# A nanobody against an ArsR family regulator

A lysine on a β-strand, with a long aliphatic stem and a charged tip, was the landmark of this site on an ArsR family transcriptional regulator from Pseudomonadota. Nearby, a helix presented a leucine and a glutamate side by side.

Target sequence: MNTTLTQTQAIDAAIASLDGAFFKALCEPPRVAVLKRVMQLGRADITEIAAELPQERSVVSRHLQVLLEAGIVRASKIGRQVFYEVDGPAIIQRLEAILHHTRMCCRG

Starting nanobody: QVQLQESGGGLVQPGGSLRLSCAASGFNFGRYIFSWVRQAPEKGLEWVSTINADGGDTYYKDSVKGRFTVSRDNAKNTLYLQMNSLKPEDAAQYYCAREGALDDYDDEDDYDLRGQGTQVTVSS

Backbone model:
Amino acid sequence: MNTTLTQTQAIDAAIASLDGAFFKALCEPPRVAVLKRVMQLGRADITEIAAELPQERSVVSRHLQVLLEAGIVRASKIGRQVFYEVDGPAIIQRLEAILHHTRMCCRG
Amino acid sequence: QVQLQESGGGLVQPGGSLRLSCAASGFNFGRYIFSWVRQAPEKGLEWVSTINADGGDTYYKDSVKGRFTVSRDNAKNTLYLQMNSLKPEDAAQYYCAREGALDDYDDEDDYDLRGQGTQVTVSS
């Protein structure tokens, strides 16, 4: 039956859309503090981000890399410096995918 | 798991061309800035080219400008280096390298992932 295959596919897609790097990236309070700094600064290098945080620069760097891998921040290199900023479009795209697939599997 | 694999090297005559590829797996390739670096015998790593994550901005060492073109295909998780008008001084082991977050602001070679390289030899 085509309906049964379609429902199974919708459930699989919904579960896949909830798969983890995005949510894991947001689950640690010290990493959320790093994200807050990026949001406050707009676009910033690691020195500016770390300046008002209690974590060492190497810890901030690892948090930024987790946020980068998860699609929450993006990086650009200008000269020798790497700058970070929130990737609003990527976050919105992820959230819209979650909503879309949840609606398909779980409301009909 | 997390891996970069270079290919496309070989022997060419001066003035020849090669296209290097770098295949990435195990991470979100499209989120990262990449560089090509090279190493000739008894020399340190030399930066060649950098490409931003979306492919929109590219940068080149002066000695390769106009001859080399870096590109990426984020749908295929692949980085490329087109090398034209090759010279003997371009002979080296070529590596693709993922840019890491800087732990030390002064460290120019802060790459957190690099492949095993592919050899480019230029001889008549």

Every structure and outcome here was computed, and none was checked by experiment. Residues are numbered sequentially along each chain, without an antibody scheme.

In the starting model, the binder's CDR1 met the target's helical Leu68 and Glu69, and all three CDRs converged on the lysine, Lys77. Each round mutated the baseline, the best design up to that point.

## 1. E99D/A101H

Entry E99D/A101H — predicted effect: unfavorable for binding. In CDR3, binder Glu99 had formed a salt bridge with target Lys77, and binder Ala101 had rested against target Ser61. The variant could not be placed reliably. Shorter reach at 99 or extra bulk at 101 may have been responsible, and neither mutation was kept.

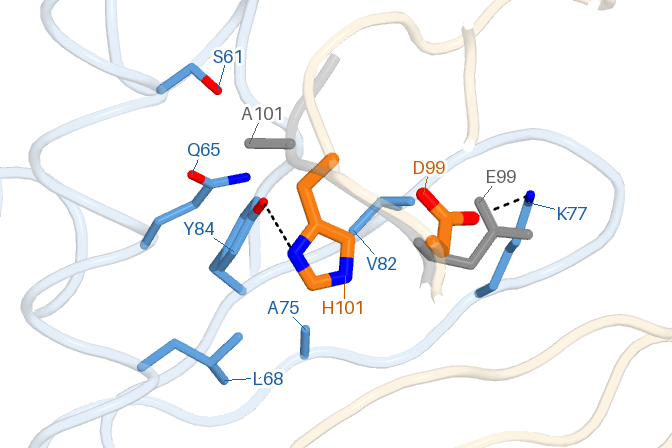
E99D/A101H near target Ser61 and Lys77, with old side chains in gray, new ones in orange and target residues in blue. Each close-up shows one of several predicted models, with close polar atoms joined by dashes; the text goes by what most predictions agree on, which may be fewer bonds.

## 2. R31K

The short version for R31K: much worse predicted binding. Arg31 of the binder's CDR1 had hydrogen-bonded to the backbone of target Leu68 and Val73, packed against Leu68 and Gly71, and formed a salt bridge with Asp87. The variant had no dependable pose. Lysine kept the charge, but its single amine probably could not replace the spread of donors on a guanidinium group.

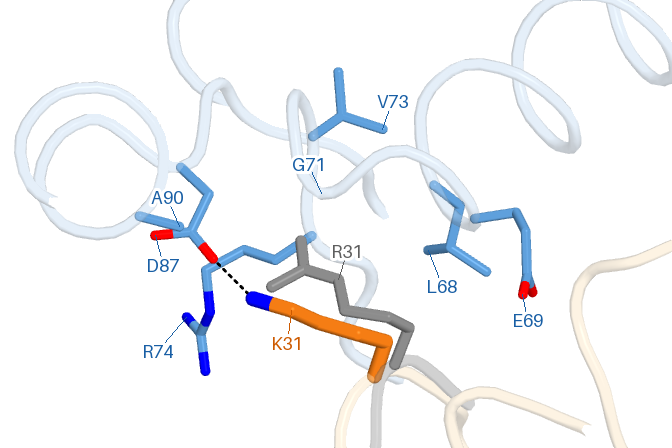
R31K beside target Leu68, Gly71, Val73 and Asp87.

## 3. Y32R

Modeling suggested that, upon Y32R, the binder lost affinity for the target. Its CDR1 Tyr32 had lain against target Leu68 while hydrogen-bonding to Glu69. The new pose was uncertain, but arginine plausibly offered the leucine a poorer surface than an aromatic ring.

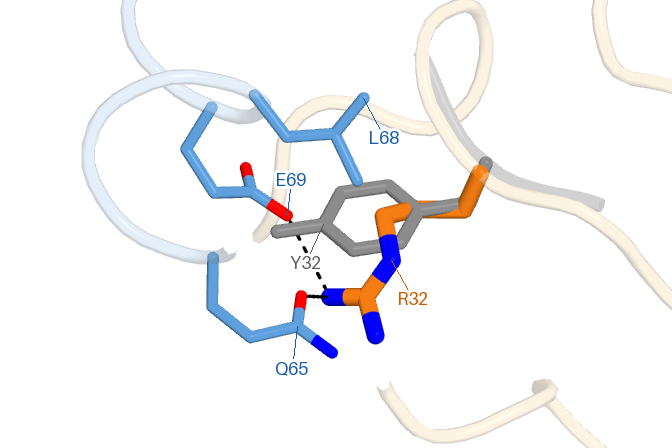
Y32R with target Gln65, Leu68 and Glu69.

## 4. R31N/D103N

Entry R31N/D103N — predicted effect: strongly unfavorable for binding. No trustworthy pose emerged. Asparagine at binder position 31 lacked the charge and probably the reach to connect target Asp87 with the nearby backbone. The share of the loss due to CDR3 position 103, previously against target Ser58, could not be separated out.

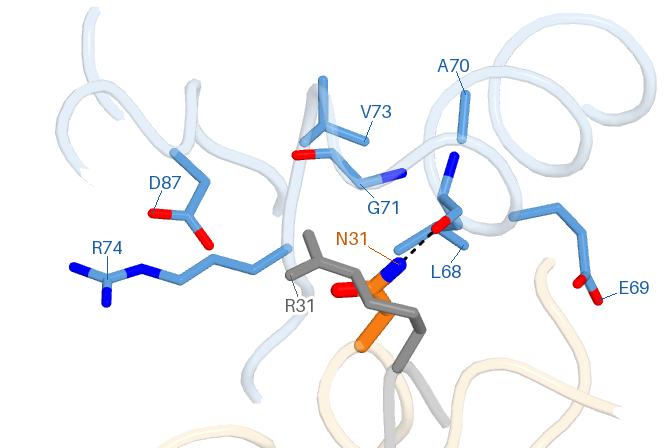
R31N among target Leu68, Val73 and Asp87.

## 5. R98L

For R98L, the prediction in brief was worse binding. Arg98, at the base of the binder's CDR3, had only grazed target Gln65, and the variant's placement was unresolved. So slight a contact did not explain the loss.

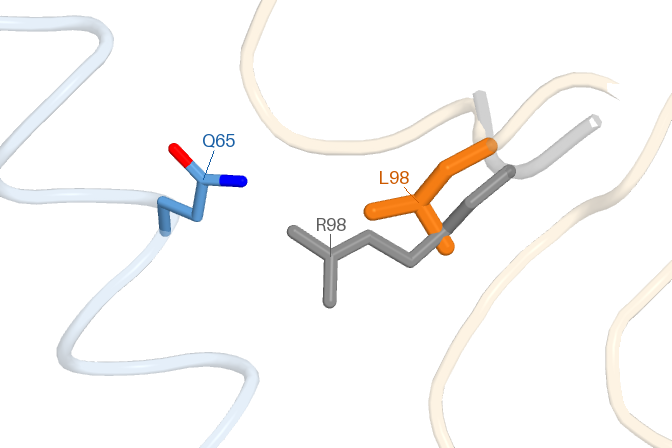
R98L near target Gln65.

## 6. R31Y

Modeling suggested that R31Y cost the binder much of its affinity. No convincing complex formed. Tyrosine offered bulk and a hydroxyl, but it had no charge for target Asp87 and presumably could not reproduce arginine's hydrogen bonds to the target backbone.

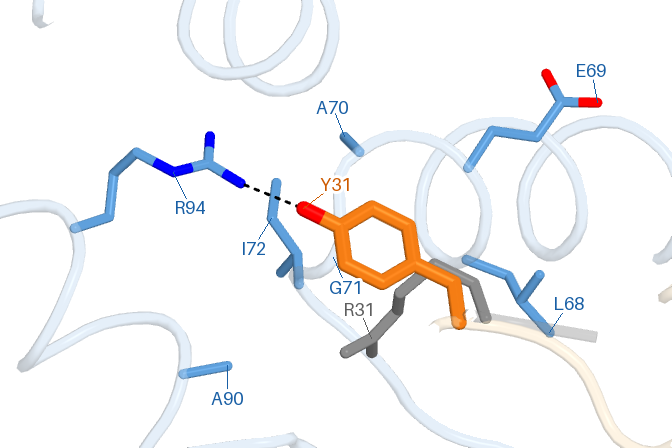
R31Y with target Leu68, Gly71 and Ala90.

## 7. R98T

Entry R98T — computed effect: strongly unfavorable for binding. The pose was again uncertain, and the original faint contact with target Gln65 gave little explanation. Since both leucine and threonine fared poorly, binder Arg98 may have helped to shape CDR3.

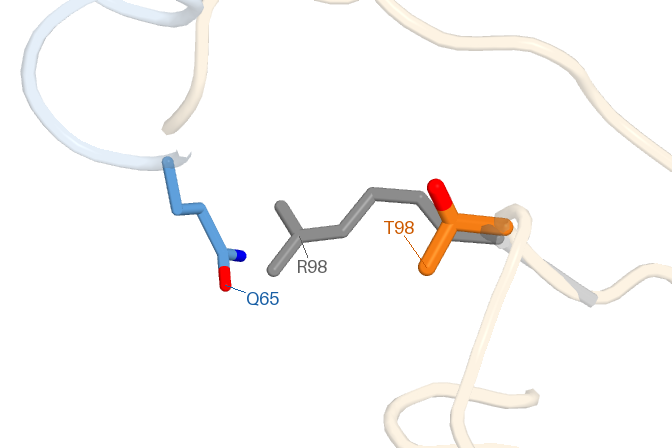
R98T near target Gln65, with the variant laid onto the earlier design's pose.

## 8. I33E

The short version for I33E: binding was expected to be far worse. Ile33 of the binder's CDR1 had nestled against target Ala75, Ser76, Lys77 and Val82, all in strands. The variant found no reliable placement. Even with a lysine nearby, burying a carboxylate on this largely nonpolar patch was probably costly.

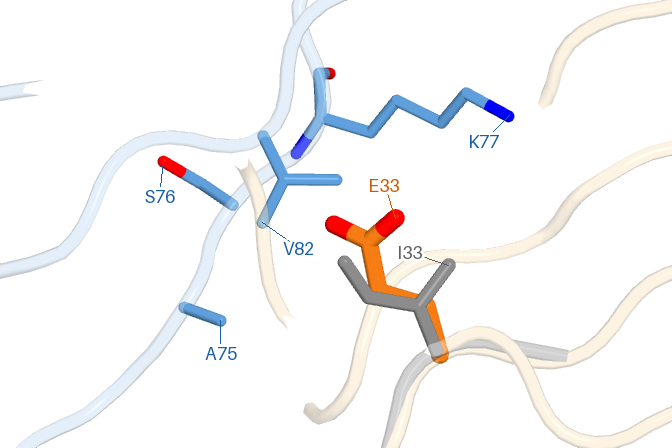
I33E superposed on the earlier pose, with target Ala75, Ser76, Lys77 and Val82.

## 9. N52Y

Upon N52Y, the binder's modeled affinity fell sharply. Its CDR2 Asn52 had leaned on target Ser76 and hydrogen-bonded to the backbone of Lys77. The variant's pose was in doubt; a large, rigid ring may have been unable to put a polar group where the amide had been.

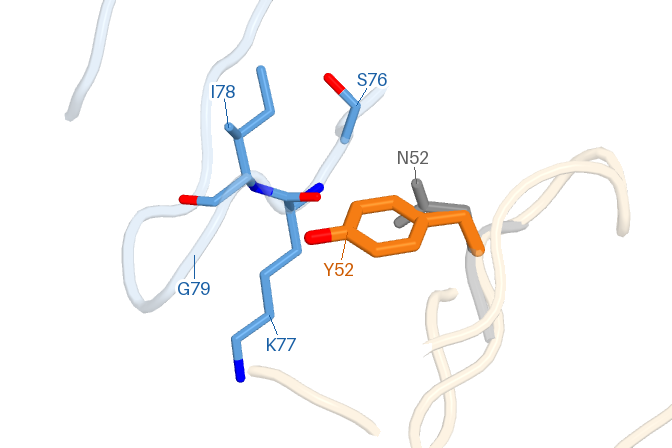
N52Y overlaid on the earlier pose, beside target Ser76 through Gly79.

## 10. F27Y/D103N

Entry F27Y/D103N — predicted effect: unfavorable for binding. The binder's CDR1 Phe27 had merely brushed target Glu69, while its Asp103 had sat against target Ser58. With paired mutations and no credible pose, the cause remained open.

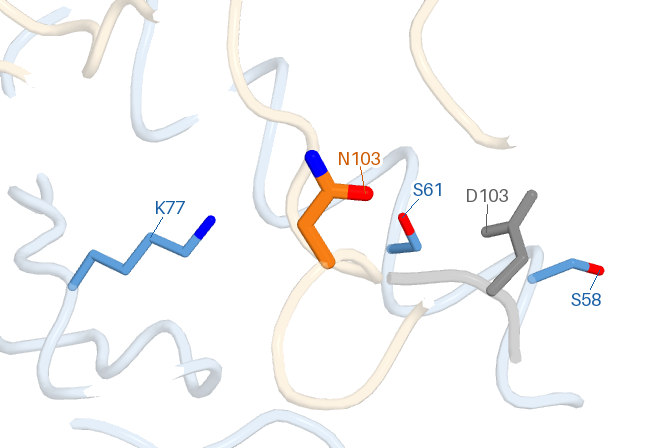
D103N laid onto the earlier pose, with target Ser58, Ser61 and Lys77.

## 11. F27T

In short, F27T was predicted to bind worse. The variant had no settled pose, and the marginal contact of binder Phe27 with target Glu69 did not account for the result. The ring may instead have supported CDR1 from within. The starting design remained the baseline.

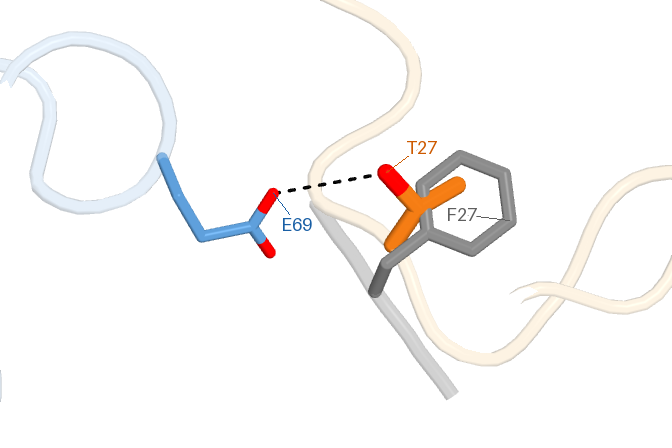
F27T near target Glu69.

## 12. N52Q/D109P

Modeling suggested that, upon N52Q/D109P, the binder gained a great deal of affinity. Like the asparagine before it, binder Gln52 packed against target Ser76 and hydrogen-bonded to the Lys77 backbone. CDR3 position 109 had no persistent target contact before or after, and binder Glu108 stopped packing against target Arg80.

These contacts did not explain the gain. The longer amide may have fitted more comfortably, or proline may have restrained the loop, but neither mutation was tested alone. Both entered the baseline.

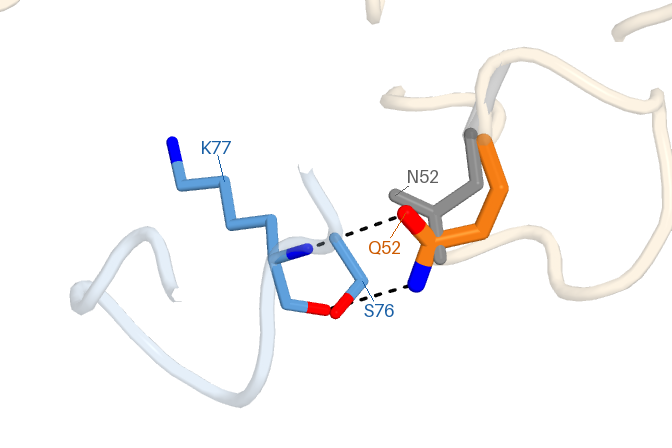
N52Q beside target Ser76 and Lys77.

## 13. D103N

Entry D103N — predicted effect: favorable for binding. In the new baseline, binder Asp103 had only skimmed target Ser61. Asparagine instead made light contact with target Lys77, Arg80, Gln81 and Val82, while binder Leu102 came to rest on target Arg57. Removing the charge may have let the loop settle differently.

The mutation was carried forward. Its result hinted that the partner mutations caused the losses in rounds 4 and 10, although the baseline had since changed.

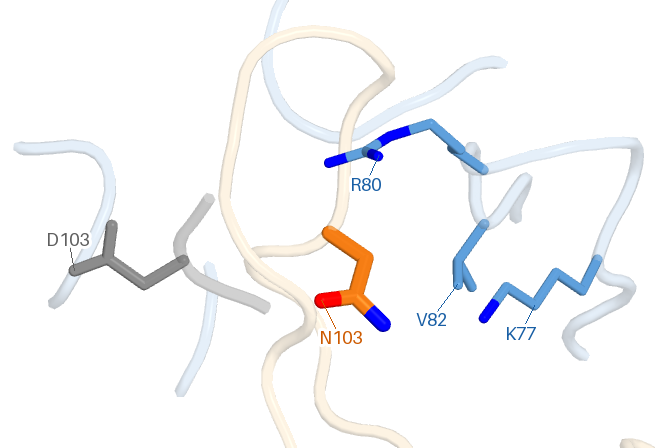
D103N with target Lys77, Arg80 and Val82, the old binder laid onto the new pose.

## 14. Y32R

The short version for Y32R on this baseline: much worse predicted binding. Binder Arg32 still touched target Leu68 and replaced tyrosine's hydrogen bond to target Glu69 with a salt bridge. Binder Asn103 also gained a backbone-to-backbone hydrogen bond with target Val82.

These apparent gains left the loss unexplained. As in round 3, the ring may have covered the leucine better, and a salt bridge does not always repay the cost of desolvating its charges. Tyrosine stayed.

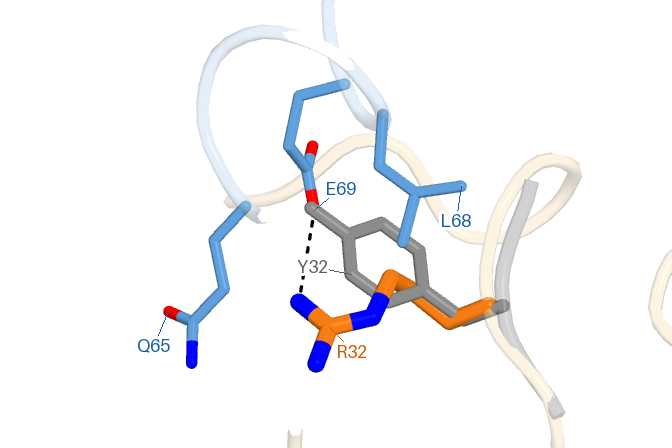
Y32R facing target Gln65, Leu68 and Glu69.

## 15. I33W

Modeling suggested that I33W sharply reduced affinity. Binder Ile33 had fitted against target Ala75, Ser76 and Lys77, whereas the variant could not be positioned with confidence. Tryptophan was probably too large, which, together with I33E, implied limits on size as well as polarity.

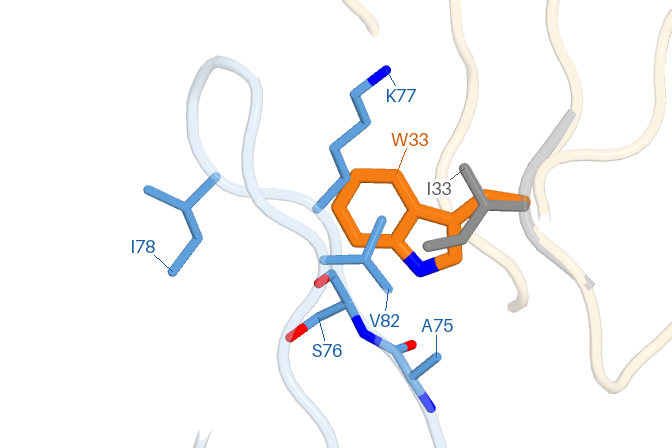
I33W placed on the earlier pose, with target Ala75, Ser76, Lys77 and Val82.

## 16. E99Q

Entry E99Q — computed effect: favorable for binding. Binder Gln99 exchanged the salt bridge to target Lys77 for a hydrogen bond, kept its packing there and also met target Val82. Elsewhere, binder Leu102 gained contact with target Ile46, and binder Asn103 hydrogen-bonded to target Asp45 and packed against Gln81.

Glutamine preserved the reach that aspartate had lacked in round 1, and its neutral amide may have been easier to bury than either acid. The mutation was kept.

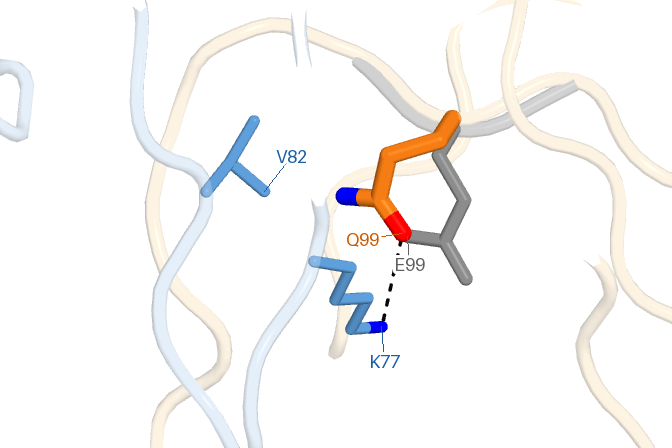
E99Q beside target Lys77 and Val82.

## The resulting design

The best design overall carried N52Q/E99Q/D103N/D109P. It was predicted to bind far better than the start, and its interface was modeled with confidence.

Final sequence: QVQLQESGGGLVQPGGSLRLSCAASGFNFGRYIFSWVRQAPEKGLEWVSTIQADGGDTYYKDSVKGRFTVSRDNAKNTLYLQMNSLKPEDAAQYYCARQGALNDYDDEPDYDLRGQGTQVTVSS

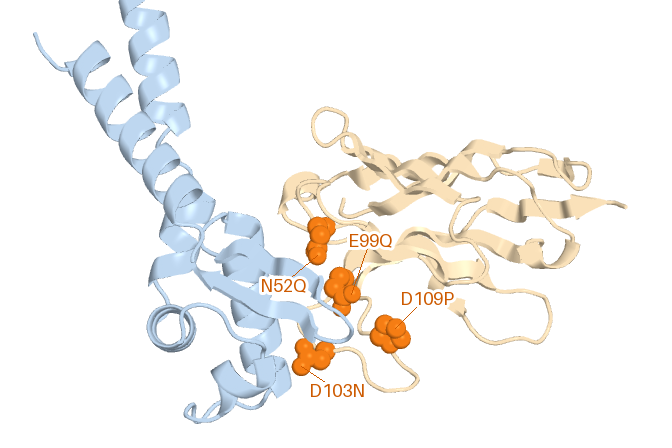
The whole final complex, with the target in pale blue, the binder in pale orange and side chains that differ from the start as orange spheres.

## What this target wanted from a binder

In CDR1, the predictions favored Arg31 for target Asp87 and the backbone of Leu68 and Val73, Tyr32 for target Leu68 and Glu69, and a medium-sized hydrophobe, Ile33, for the target strand around Ala75. In CDR2, they favored an amide at 52 that could reach the backbone of target Lys77.

In CDR3, they preferred neutral amides to acids at 99 and 103. Charge still had a place, since binder Asp104 formed a salt bridge with target Lys77 in the final model. The binder's small Ala101 fitted against target Ser61, Leu64, Gln65 and Tyr84, and its Leu102 against target Ile46.

The predictions argued against replacing binder Arg31, even with lysine, and against arginine at 32, an acid or a large ring at 33, and tyrosine at 52. They also favored keeping binder Phe27 and Arg98, although both scarcely reached the target.